Shaping an antibody against fungal ribosomal protein S6

The surface this antibody covers on ribosomal protein S6 from Agaricomycetes is made of several beta strands and their adjoining loops. Aromatic and aliphatic side chains lie among arginines, so a binder meets a mix of greasy patches and positive charge.

The target sequence is: MPLYQLLCITVHSPEYKHIKELVRQSAQHVMHAGGVVRSIDSWGTRMLPQRMRRHRQAYNYGDYWTLHFDTAPRTLRSLNGIMRQDPRVIRWSVLKLAERPEELATEGKKVMKGSNLTAEDLVDP

The starting antibody Fv is: VH: QVQLVQSGAEVKKPGSSVKVSCKASGGTFISSAISWVRQAPGQGLEYLGYIFVPNGSTRYNQKFKGRVTITADKSTSTAYMELSSLRSEDTAVYYCARADADDDGGYYLEYWGQGTMVTVSS VL: DVVMTQSPLSLPVTLGQPASISCRSSQSIYPLFGIIYLYWFQQRPGQSPRRLIYKVSNRDSGVPDRFSGSGSGTDFTLKISRVEAEDVGVYYCMQDYGPSPTFGQGTKLEIK

The two are predicted to dock like this:
Amino acid sequence: MPLYQLLCITVHSPEYKHIKELVRQSAQHVMHAGGVVRSIDSWGTRMLPQRMRRHRQAYNYGDYWTLHFDTAPRTLRSLNGIMRQDPRVIRWSVLKLAERPEELATEGKKVMKGSNLTAEDLVDP
Amino acid sequence: QVQLVQSGAEVKKPGSSVKVSCKASGGTFISSAISWVRQAPGQGLEYLGYIFVPNGSTRYNQKFKGRVTITADKSTSTAYMELSSLRSEDTAVYYCARADADDDGGYYLEYWGQGTMVTVSS
Amino acid sequence: DVVMTQSPLSLPVTLGQPASISCRSSQSIYPLFGIIYLYWFQQRPGQSPRRLIYKVSNRDSGVPDRFSGSGSGTDFTLKISRVEAEDVGVYYCMQDYGPSPTFGQGTKLEIK
């Protein structure tokens, strides 16, 4: 299974309700499909690179987070569908980081060194 | 013209706290992020954290989590950084820096204050 | 935790000669919606840091065109085409991809 990074910008809400729910939903989607969640990182509230509109609302900032995970391409396609339809997602991107065993071993070590957060850890920034 | 003016030098004892102020003028304080960076004597730059002024959200470097508190007062266009449980290794120049959201140049560390020397000694 | 490693740490240069400073990251600095958040700062003796280059290759206002930045992935470079006396100082790279920005350890540029 290839290693991916999801980067997502989520609509900010009091007490980070939207990011917490969306992270949990996304991680569960990967795991229920037989994938592996390696790390979850919150980057905090940041300005967007440019003003964006979503569902007739303009945004200048949002809550940034990343999910590193291994999954099948079919599951990745359904995850992209979830991101595209969810009104709490301002913008997202997915990068394939590794696919071959030697790449997975190398990139997997880098990801594990860079993050120890779980979905529950995002409650306390 | 954006300007960041910091409070004066401080001498502190170990175990105490220090609160450094950073007054912004020019630009749009209420739509910006204010970051804090320190530099020990003869050493490099070390990021402490930031406050996103529009909603008051803060983010701290994990190394300083629990000891650093960053706040902002929109009415006076002033940001504050408080570092508690001071140690001798916290002796450094503390800088505030600001990114102007409407600048094509990005979000971080565009404009810097003059620095505030904090000396921790018994 | 993205570690930024600069080389050289000390860079003596003859006036008018080119200078090149390397910055290597411990992991790839991936584009965030087409933008690579890598920066260069200059700190002249006794002064606050000043941003020179933002987003890999863009010069800030007032930065001379003898300064240029390039790179991608893990390897980034700041170049000075002709070093002038006012260029003396310490140069830092910084990444802002992830939870917290990190700086390189700095490169001290001196006139020999």
């Amino acid at each position: 299974m290839p290693l991916y990074q999801l980067l997502c910008i989520t609509v900010h809400s009091p007490e980070y309700k939207h990011i917490k729910e969306l992270v949990r939903q996304s991680a569960q989607h990967v795991m229920h499909a037989g994938g592996v969640v390696r790390s979850i990182d919150s980057w905090g509230t940041r300005m967007l690179p440019q003003r964006m509109r979503r569902h007739r609302q303009a945004y200048n900032y949002g809550d940034y987070w990343t999910l590193h995970f291994d999954t099948a391409p079919r599951t990745l396609r359904s995850l992209n569908g979830i991101m595209r339809q969810d009104p709490r997602v301002i913008r997202w991107s997915v990068l394939k980081l590794a696919e071959r065993p030697e790449e997975l071993a190398t990139e997997g070590k880098k990801v594990m060194k860079g993050s120890n957060l779980t979905a529950e850890d995002l409650v306390d920034p | 013209q954006v300007q960041l003016v910091q409070s004066g030098a401080e001498v502190k004892k170990p175990g105490s706290s220090v609160k450094v102020s950073c007054k912004a003028s020019g630009g749009t304080f209420i739509s910006s992020a204010i970051s804090w960076v320190r530099q020990a004597p003869g050493q490099g730059l070390e990021y402490l954290g930031y406050i996103f002024v529009p909603n008051g959200s803060t983010r701290y470097n994990q190394k300083f989590k629990g000891r650093v508190t960053i706040t902002a007062d929109k009415s006076t266009s002033t940001a504050y950084m408080e570092l508690s449980s001071l140690r001798s290794e916290d002796t450094a120049v503390y800088y505030c820096a600001r990114a102007d959201a409407d600048d094509d140049g990005g979000y971080y560390l565009e404009y810097w204050g003059q620095g505030t020397m904090v000396t921790v000694s018994s | 935790d993205v570690v930024m490693t600069q080389s050289p740490l000390s860079l003596p240069v003859t006036l008018g000669q080119p200078a090149s400073i390397s910055c290597r990251s411990s992991q790839s600095i991936y584009p965030l919606f087409g933008i690579i958040y890598l920066y260069w700062f200059q700190q002249r003796p006794g002064q606050s840091p000043r941003r020179l280059i933002y987003k890999v290759s863009n010069r800030d206002s007032g930065v001379p065109d003898r300064f240029s930045g390039s790179g991608s992935g893990t390897d980034f470079t700041l170049k000075i085409s002709r070093v002038e006396a006012e260029d003396v100082g310490v140069y830092y790279c910084m990444q802002d991809y992830g939870p917290s920005p990190t700086f390189g350890q700095g490169t001290k540029l001196e006139i020999k």

Binder residues are marked HC for the heavy chain or LC for the light chain, and unmarked residues belong to the target. Numbering is sequential along each chain, not by an antibody scheme. All structures and binding outcomes here are computational predictions, and none has been measured. Each variant is built on the baseline, the best design so far, and compared with it.

The first variant, HC F52->I/HC N55->V, is expected to be a stronger binder and becomes the baseline. In CDR-H2, isoleucine keeps the phenylalanine's contacts with target T45, M47 and Y61 and adds R46. Valine gives up the asparagine's hydrogen bond to H12 but rests against both H12 and Y61. Compact, branched side chains may fit this patch more closely, though this variant alone cannot divide the credit.

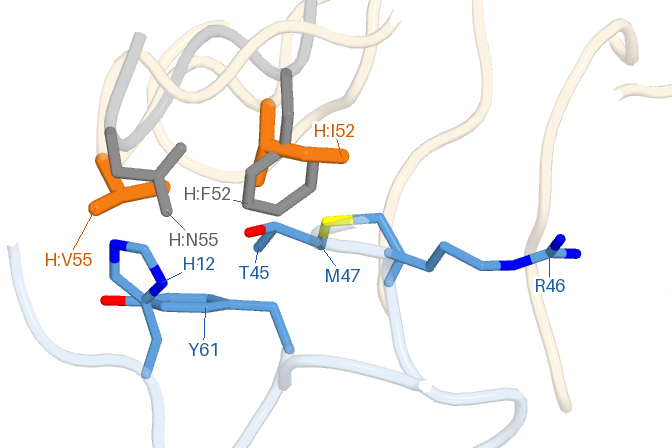
HC F52->I/HC N55->V beside target H12, T45, R46, M47 and Y61, with old side chains gray, new ones orange and target residues blue. These views use one predicted model apiece and draw its polar contacts as dashes; some don't hold up in repeat predictions, and the text doesn't count them.

HC V55->Y/LC F33->Q/LC Y37->F ranks far worse. The complex cannot be modelled reliably, so there are no new contacts to read. In the baseline, LC F33 lies against target L7, I9, R91, W92 and S93, while LC Y37 only grazes P49. A polar glutamine on that largely hydrophobic patch could be costly, as could a bulky tyrosine beside H12 and Y61.

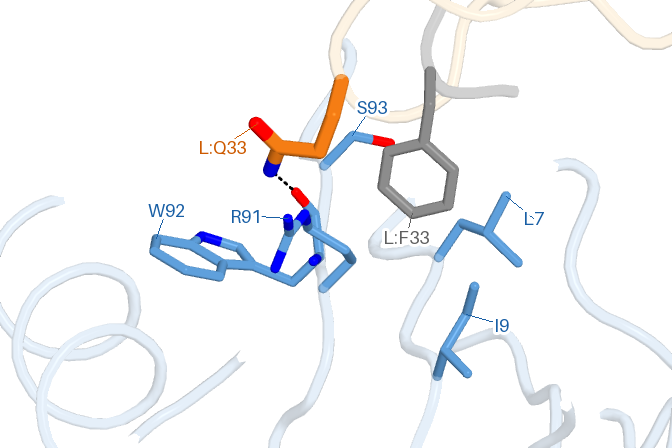
LC F33->Q with target L7, I9, R91, W92 and S93.

With LC I35->V, predicted affinity is essentially unchanged, and the baseline stays. Shortening this CDR-L1 side chain by one carbon removes its steady contact with target P49, which suggests that the contact contributes little here.

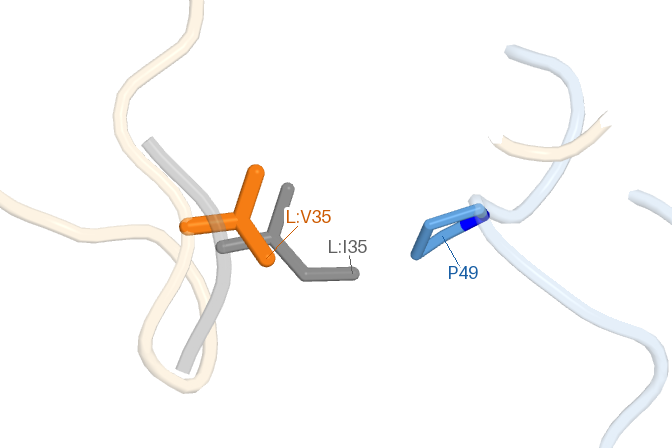
LC I35->V with target P49.

LC Q27->H also ranks about the same and is not kept. Where glutamine only brushes target K110, histidine leans on it and hydrogen bonds to its backbone. Meanwhile HC A33 loses M47 and HC V55 loses H12, so gains and losses may cancel.

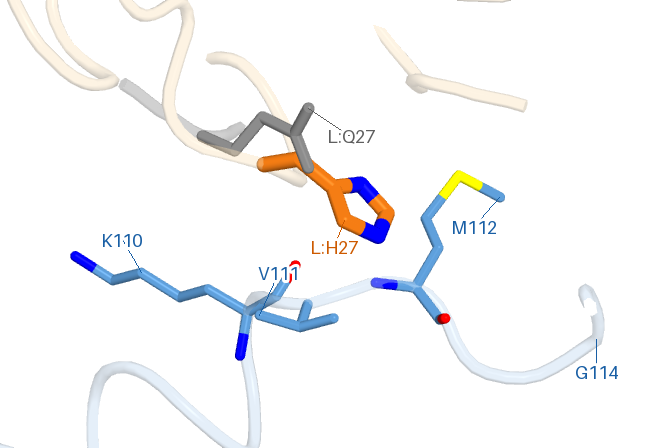
LC Q27->H with target K110, V111, M112 and G114.

HC V55->A/LC G98->S leaves the ranking level, so the baseline holds. Alanine keeps target Y61 but no longer reaches H12. In CDR-L3, serine trades the glycine's backbone hydrogen bond with R46 for bonds to N116 and the S42 backbone, plus contact with W43. The contacts are rearranged with no apparent net benefit.

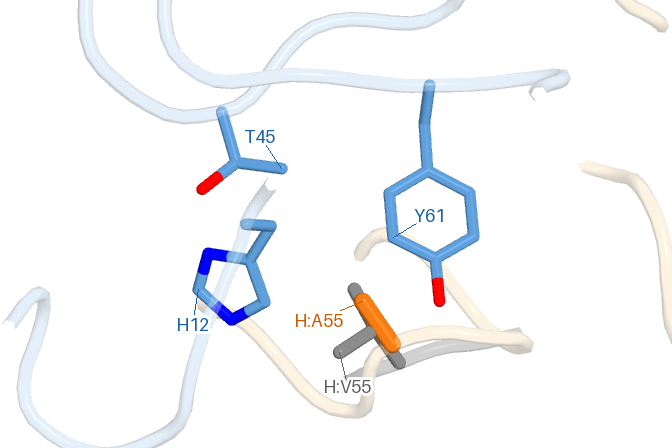
HC V55->A with target H12, T45 and Y61.

HC I52->Q/HC G105->M is expected to reduce affinity. Glutamine stays against target T45 and hydrogen bonds to its backbone, but loses the isoleucine's contacts with R46, M47 and Y61. HC position 105 only skims P49 with either residue. Lost hydrophobic packing at HC position 52 is therefore the likelier cause, with the new hydrogen bond apparently unable to compensate.

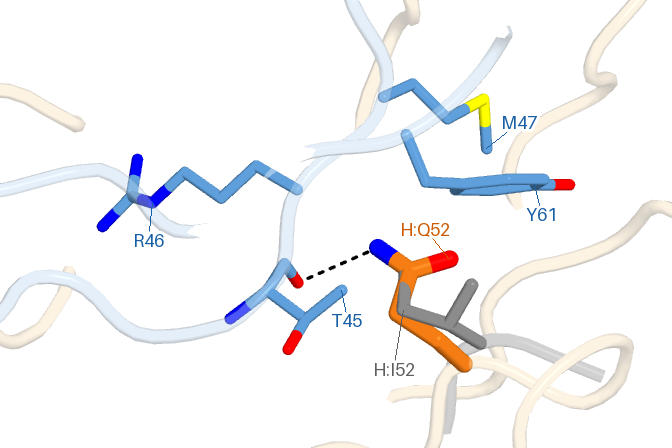
HC I52->Q with target T45, R46, M47 and Y61.

The triple substitution HC R59->L/HC D102->V/LC F33->V ranks on a par with the baseline and is set aside. Leucine loses the arginine's hold on target G44 and the S42 backbone, and HC position 102 remains peripheral. LC V33 retains just I9 and R91 from the phenylalanine's patch. The binder also shifts, bringing HC Y50 against R46 and letting LC Y37 hydrogen bond to Y64, which may offset the losses.

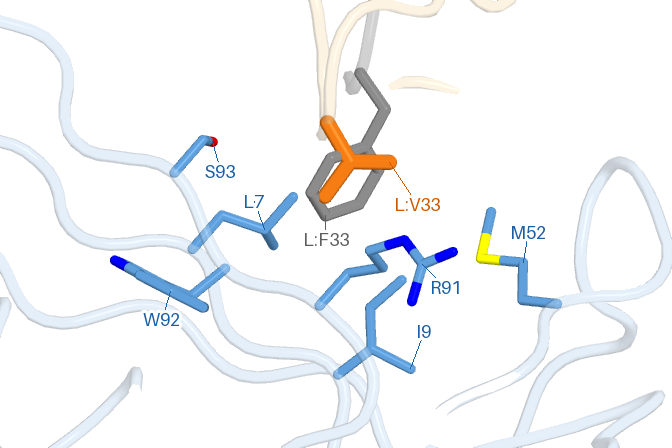
LC F33->V with target L7, I9, M52, R91, W92 and S93.

With LC Y30->P, the modelled interface improves, and this variant becomes the baseline. The tyrosine lies against target L95 and L97, whereas proline has no lasting target contact. The binder repositions, with LC I35 gaining Q50 and HC R59 meeting R46 despite their like charges, and hydrogen bonds to S42, T45 and R46 are lost. These contacts do not explain the gain. Proline restricts the backbone and may favor a useful shape of CDR-L1.

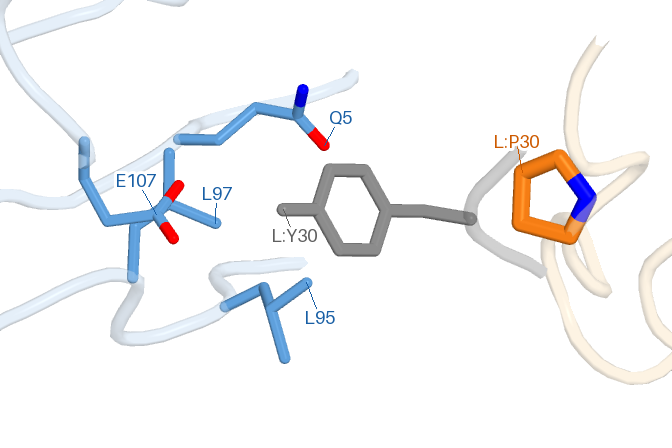
LC Y30->P with target Q5, L95, L97 and E107.

HC P54->F is expected to give a weaker binder. Both residues sit against target Y61, so the larger ring finds no new partner. The contacts offer no clear cause, but proline may help hold the CDR-H2 turn in shape.

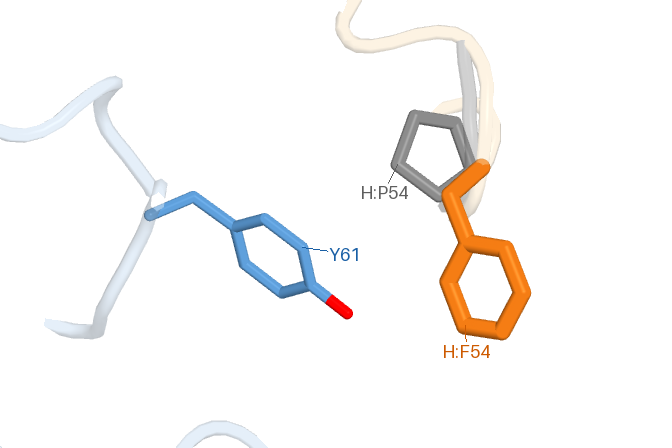
HC P54->F with target Y61.

In CDR-H3, HC D102->T ranks worse. Aspartate makes only glancing contact with target R51, while threonine forms a backbone-to-backbone hydrogen bond with it. Elsewhere, hydrogen bonds to S42 and T45 return, but HC R59 loses its packing against R46 and LC Y97 its backbone bond to that residue. The contacts are inconclusive, although removing a negative charge near R51 could play a part.

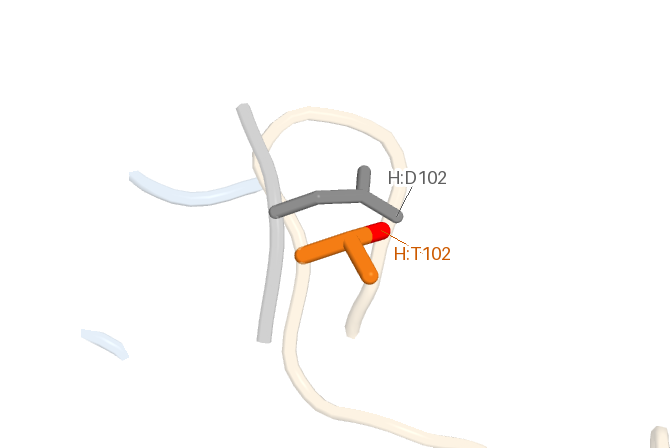
HC D102->T, with no target residue close enough to be drawn.

HC I30->S/LC Y37->L/LC D96->A is expected to enhance affinity, and all three substitutions enter the baseline. HC position 30 has no steady target contact before or after. Leucine keeps the tyrosine's contact with target P49 but drops its hydrogen bond to Y64, and LC position 96 stays at the fringe of R46. Elsewhere, HC Y107 gains N60 and LC L32 loses L7. Smaller side chains may let the loops settle better, but no single substitution can be credited.

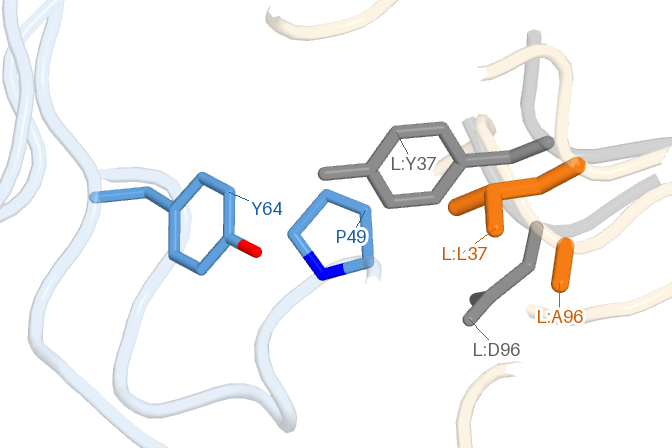
LC Y37->L/LC D96->A with target P49 and Y64.

HC V55->N restores the starting residue and makes no appreciable difference to the ranking, so valine stays. Asparagine touches target H12 and Y61 just as valine does. This position seems to accept a modest side chain whether polar or not.

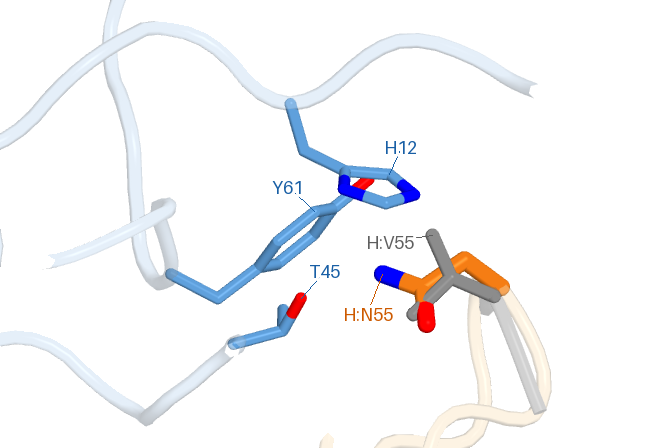
HC V55->N with target H12, T45 and Y61.

Under LC L32->F/LC I35->R/LC L37->T, the modelled interface deteriorates sharply. Phenylalanine exchanges the leucine's contact with target W43 for L7, P49 and Y64. Arginine keeps P49 and Q50 and adds a hydrogen bond to Q50, while threonine still meets P49. LC Y97 also loses W43, LC F33 loses S93, and HC S31 loses its bond to N60. Losing the packing on W43 may matter, as may adding positive charge to an arginine-bearing site, but the effects cannot be separated.

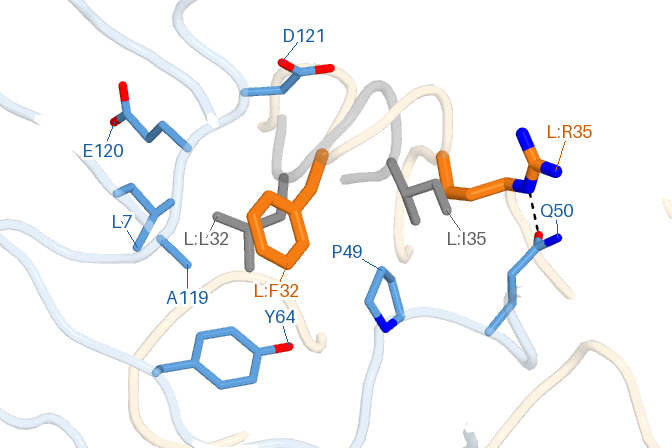
LC L32->F/LC I35->R with target L7, P49, Q50, Y64, A119, E120 and D121.

The variant HC Y107->M/HC Y108->S is expected to be a weaker binder. HC Y107 spreads across target M47, L48, Q50, R51 and N60 and hydrogen bonds to the R51 backbone, whereas methionine reaches only R46 and M47. Serine loses the light touch of HC Y108 on M47. The shrunken footprint at HC position 107 is the likeliest cause, though its neighbor may also support the loop.

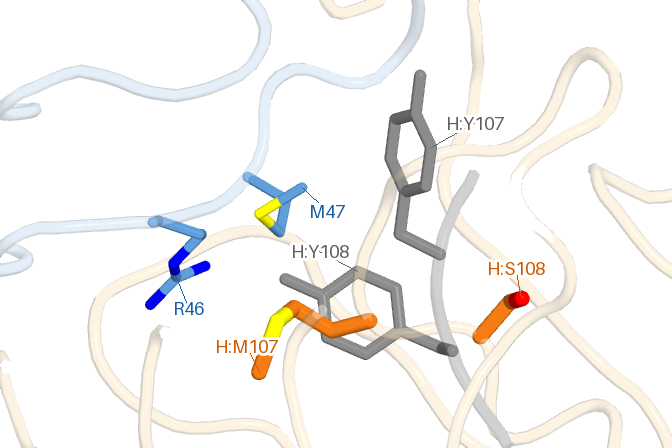
HC Y107->M/HC Y108->S with target R46 and M47, the old binder laid onto the new pose.

HC I52->F, another return to a starting residue, ranks worse. Phenylalanine keeps target T45, M47 and Y61 but loses R46, and the binder moves. HC Y50 gains hydrogen bonds to the target backbone, while HC S31, HC A33 and HC P54 lose N60, M47 and Y61 respectively. The ring may be too bulky for its neighbors to sit closely. Since reverting HC position 55 is neutral, isoleucine probably accounts for the first variant's gain.

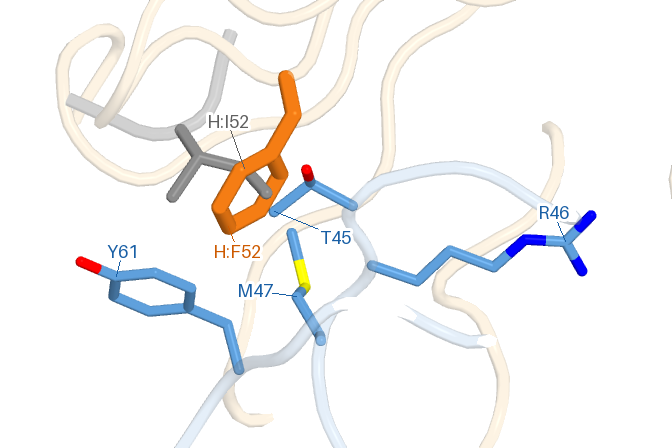
HC I52->F with target T45, R46, M47 and Y61.

The best design overall carries HC I30->S/HC F52->I/HC N55->V and LC Y30->P/LC Y37->L/LC D96->A. It ranks far better than the start, and its interface is predicted with confidence.

Its sequence is: VH: QVQLVQSGAEVKKPGSSVKVSCKASGGTFSSSAISWVRQAPGQGLEYLGYIIVPVGSTRYNQKFKGRVTITADKSTSTAYMELSSLRSEDTAVYYCARADADDDGGYYLEYWGQGTMVTVSS VL: DVVMTQSPLSLPVTLGQPASISCRSSQSIPPLFGIILLYWFQQRPGQSPRRLIYKVSNRDSGVPDRFSGSGSGTDFTLKISRVEAEDVGVYYCMQAYGPSPTFGQGTKLEIK

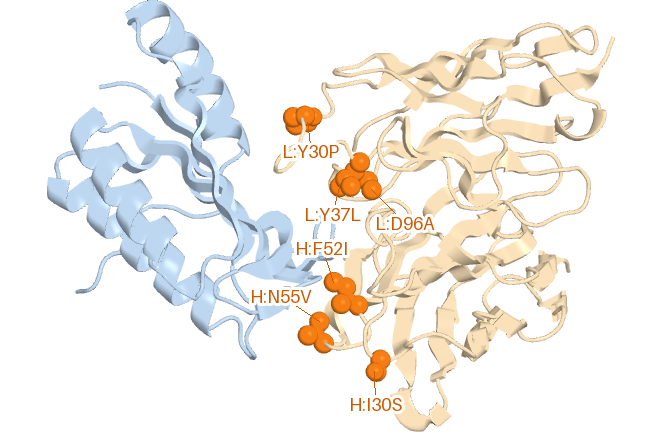
The whole final complex, with the target pale blue, the binder pale orange and side chains that differ from the start as orange spheres.

The predictions favor close packing along the target's stretch from W43 to R51 and on nearby Y61. HC position 52 does best with a branched aliphatic side chain, with isoleucine preferred to phenylalanine and probably to glutamine. Tyrosine at HC position 107 supplies broad coverage and a hydrogen bond to the R51 backbone. Proline is favored at HC position 54 and LC position 30, and aspartate at HC position 102, while HC position 55 tolerates several small residues.

On the light chain, the favored design puts LC L32 and LC Y97 against W43, aliphatic side chains at LC positions 35 and 37 against P49, and a hydrophobic residue at LC position 33 over I9 and R91. The predictions argue against combining bulkier and more polar substitutions across these patches, and against giving up packing for an extra hydrogen bond.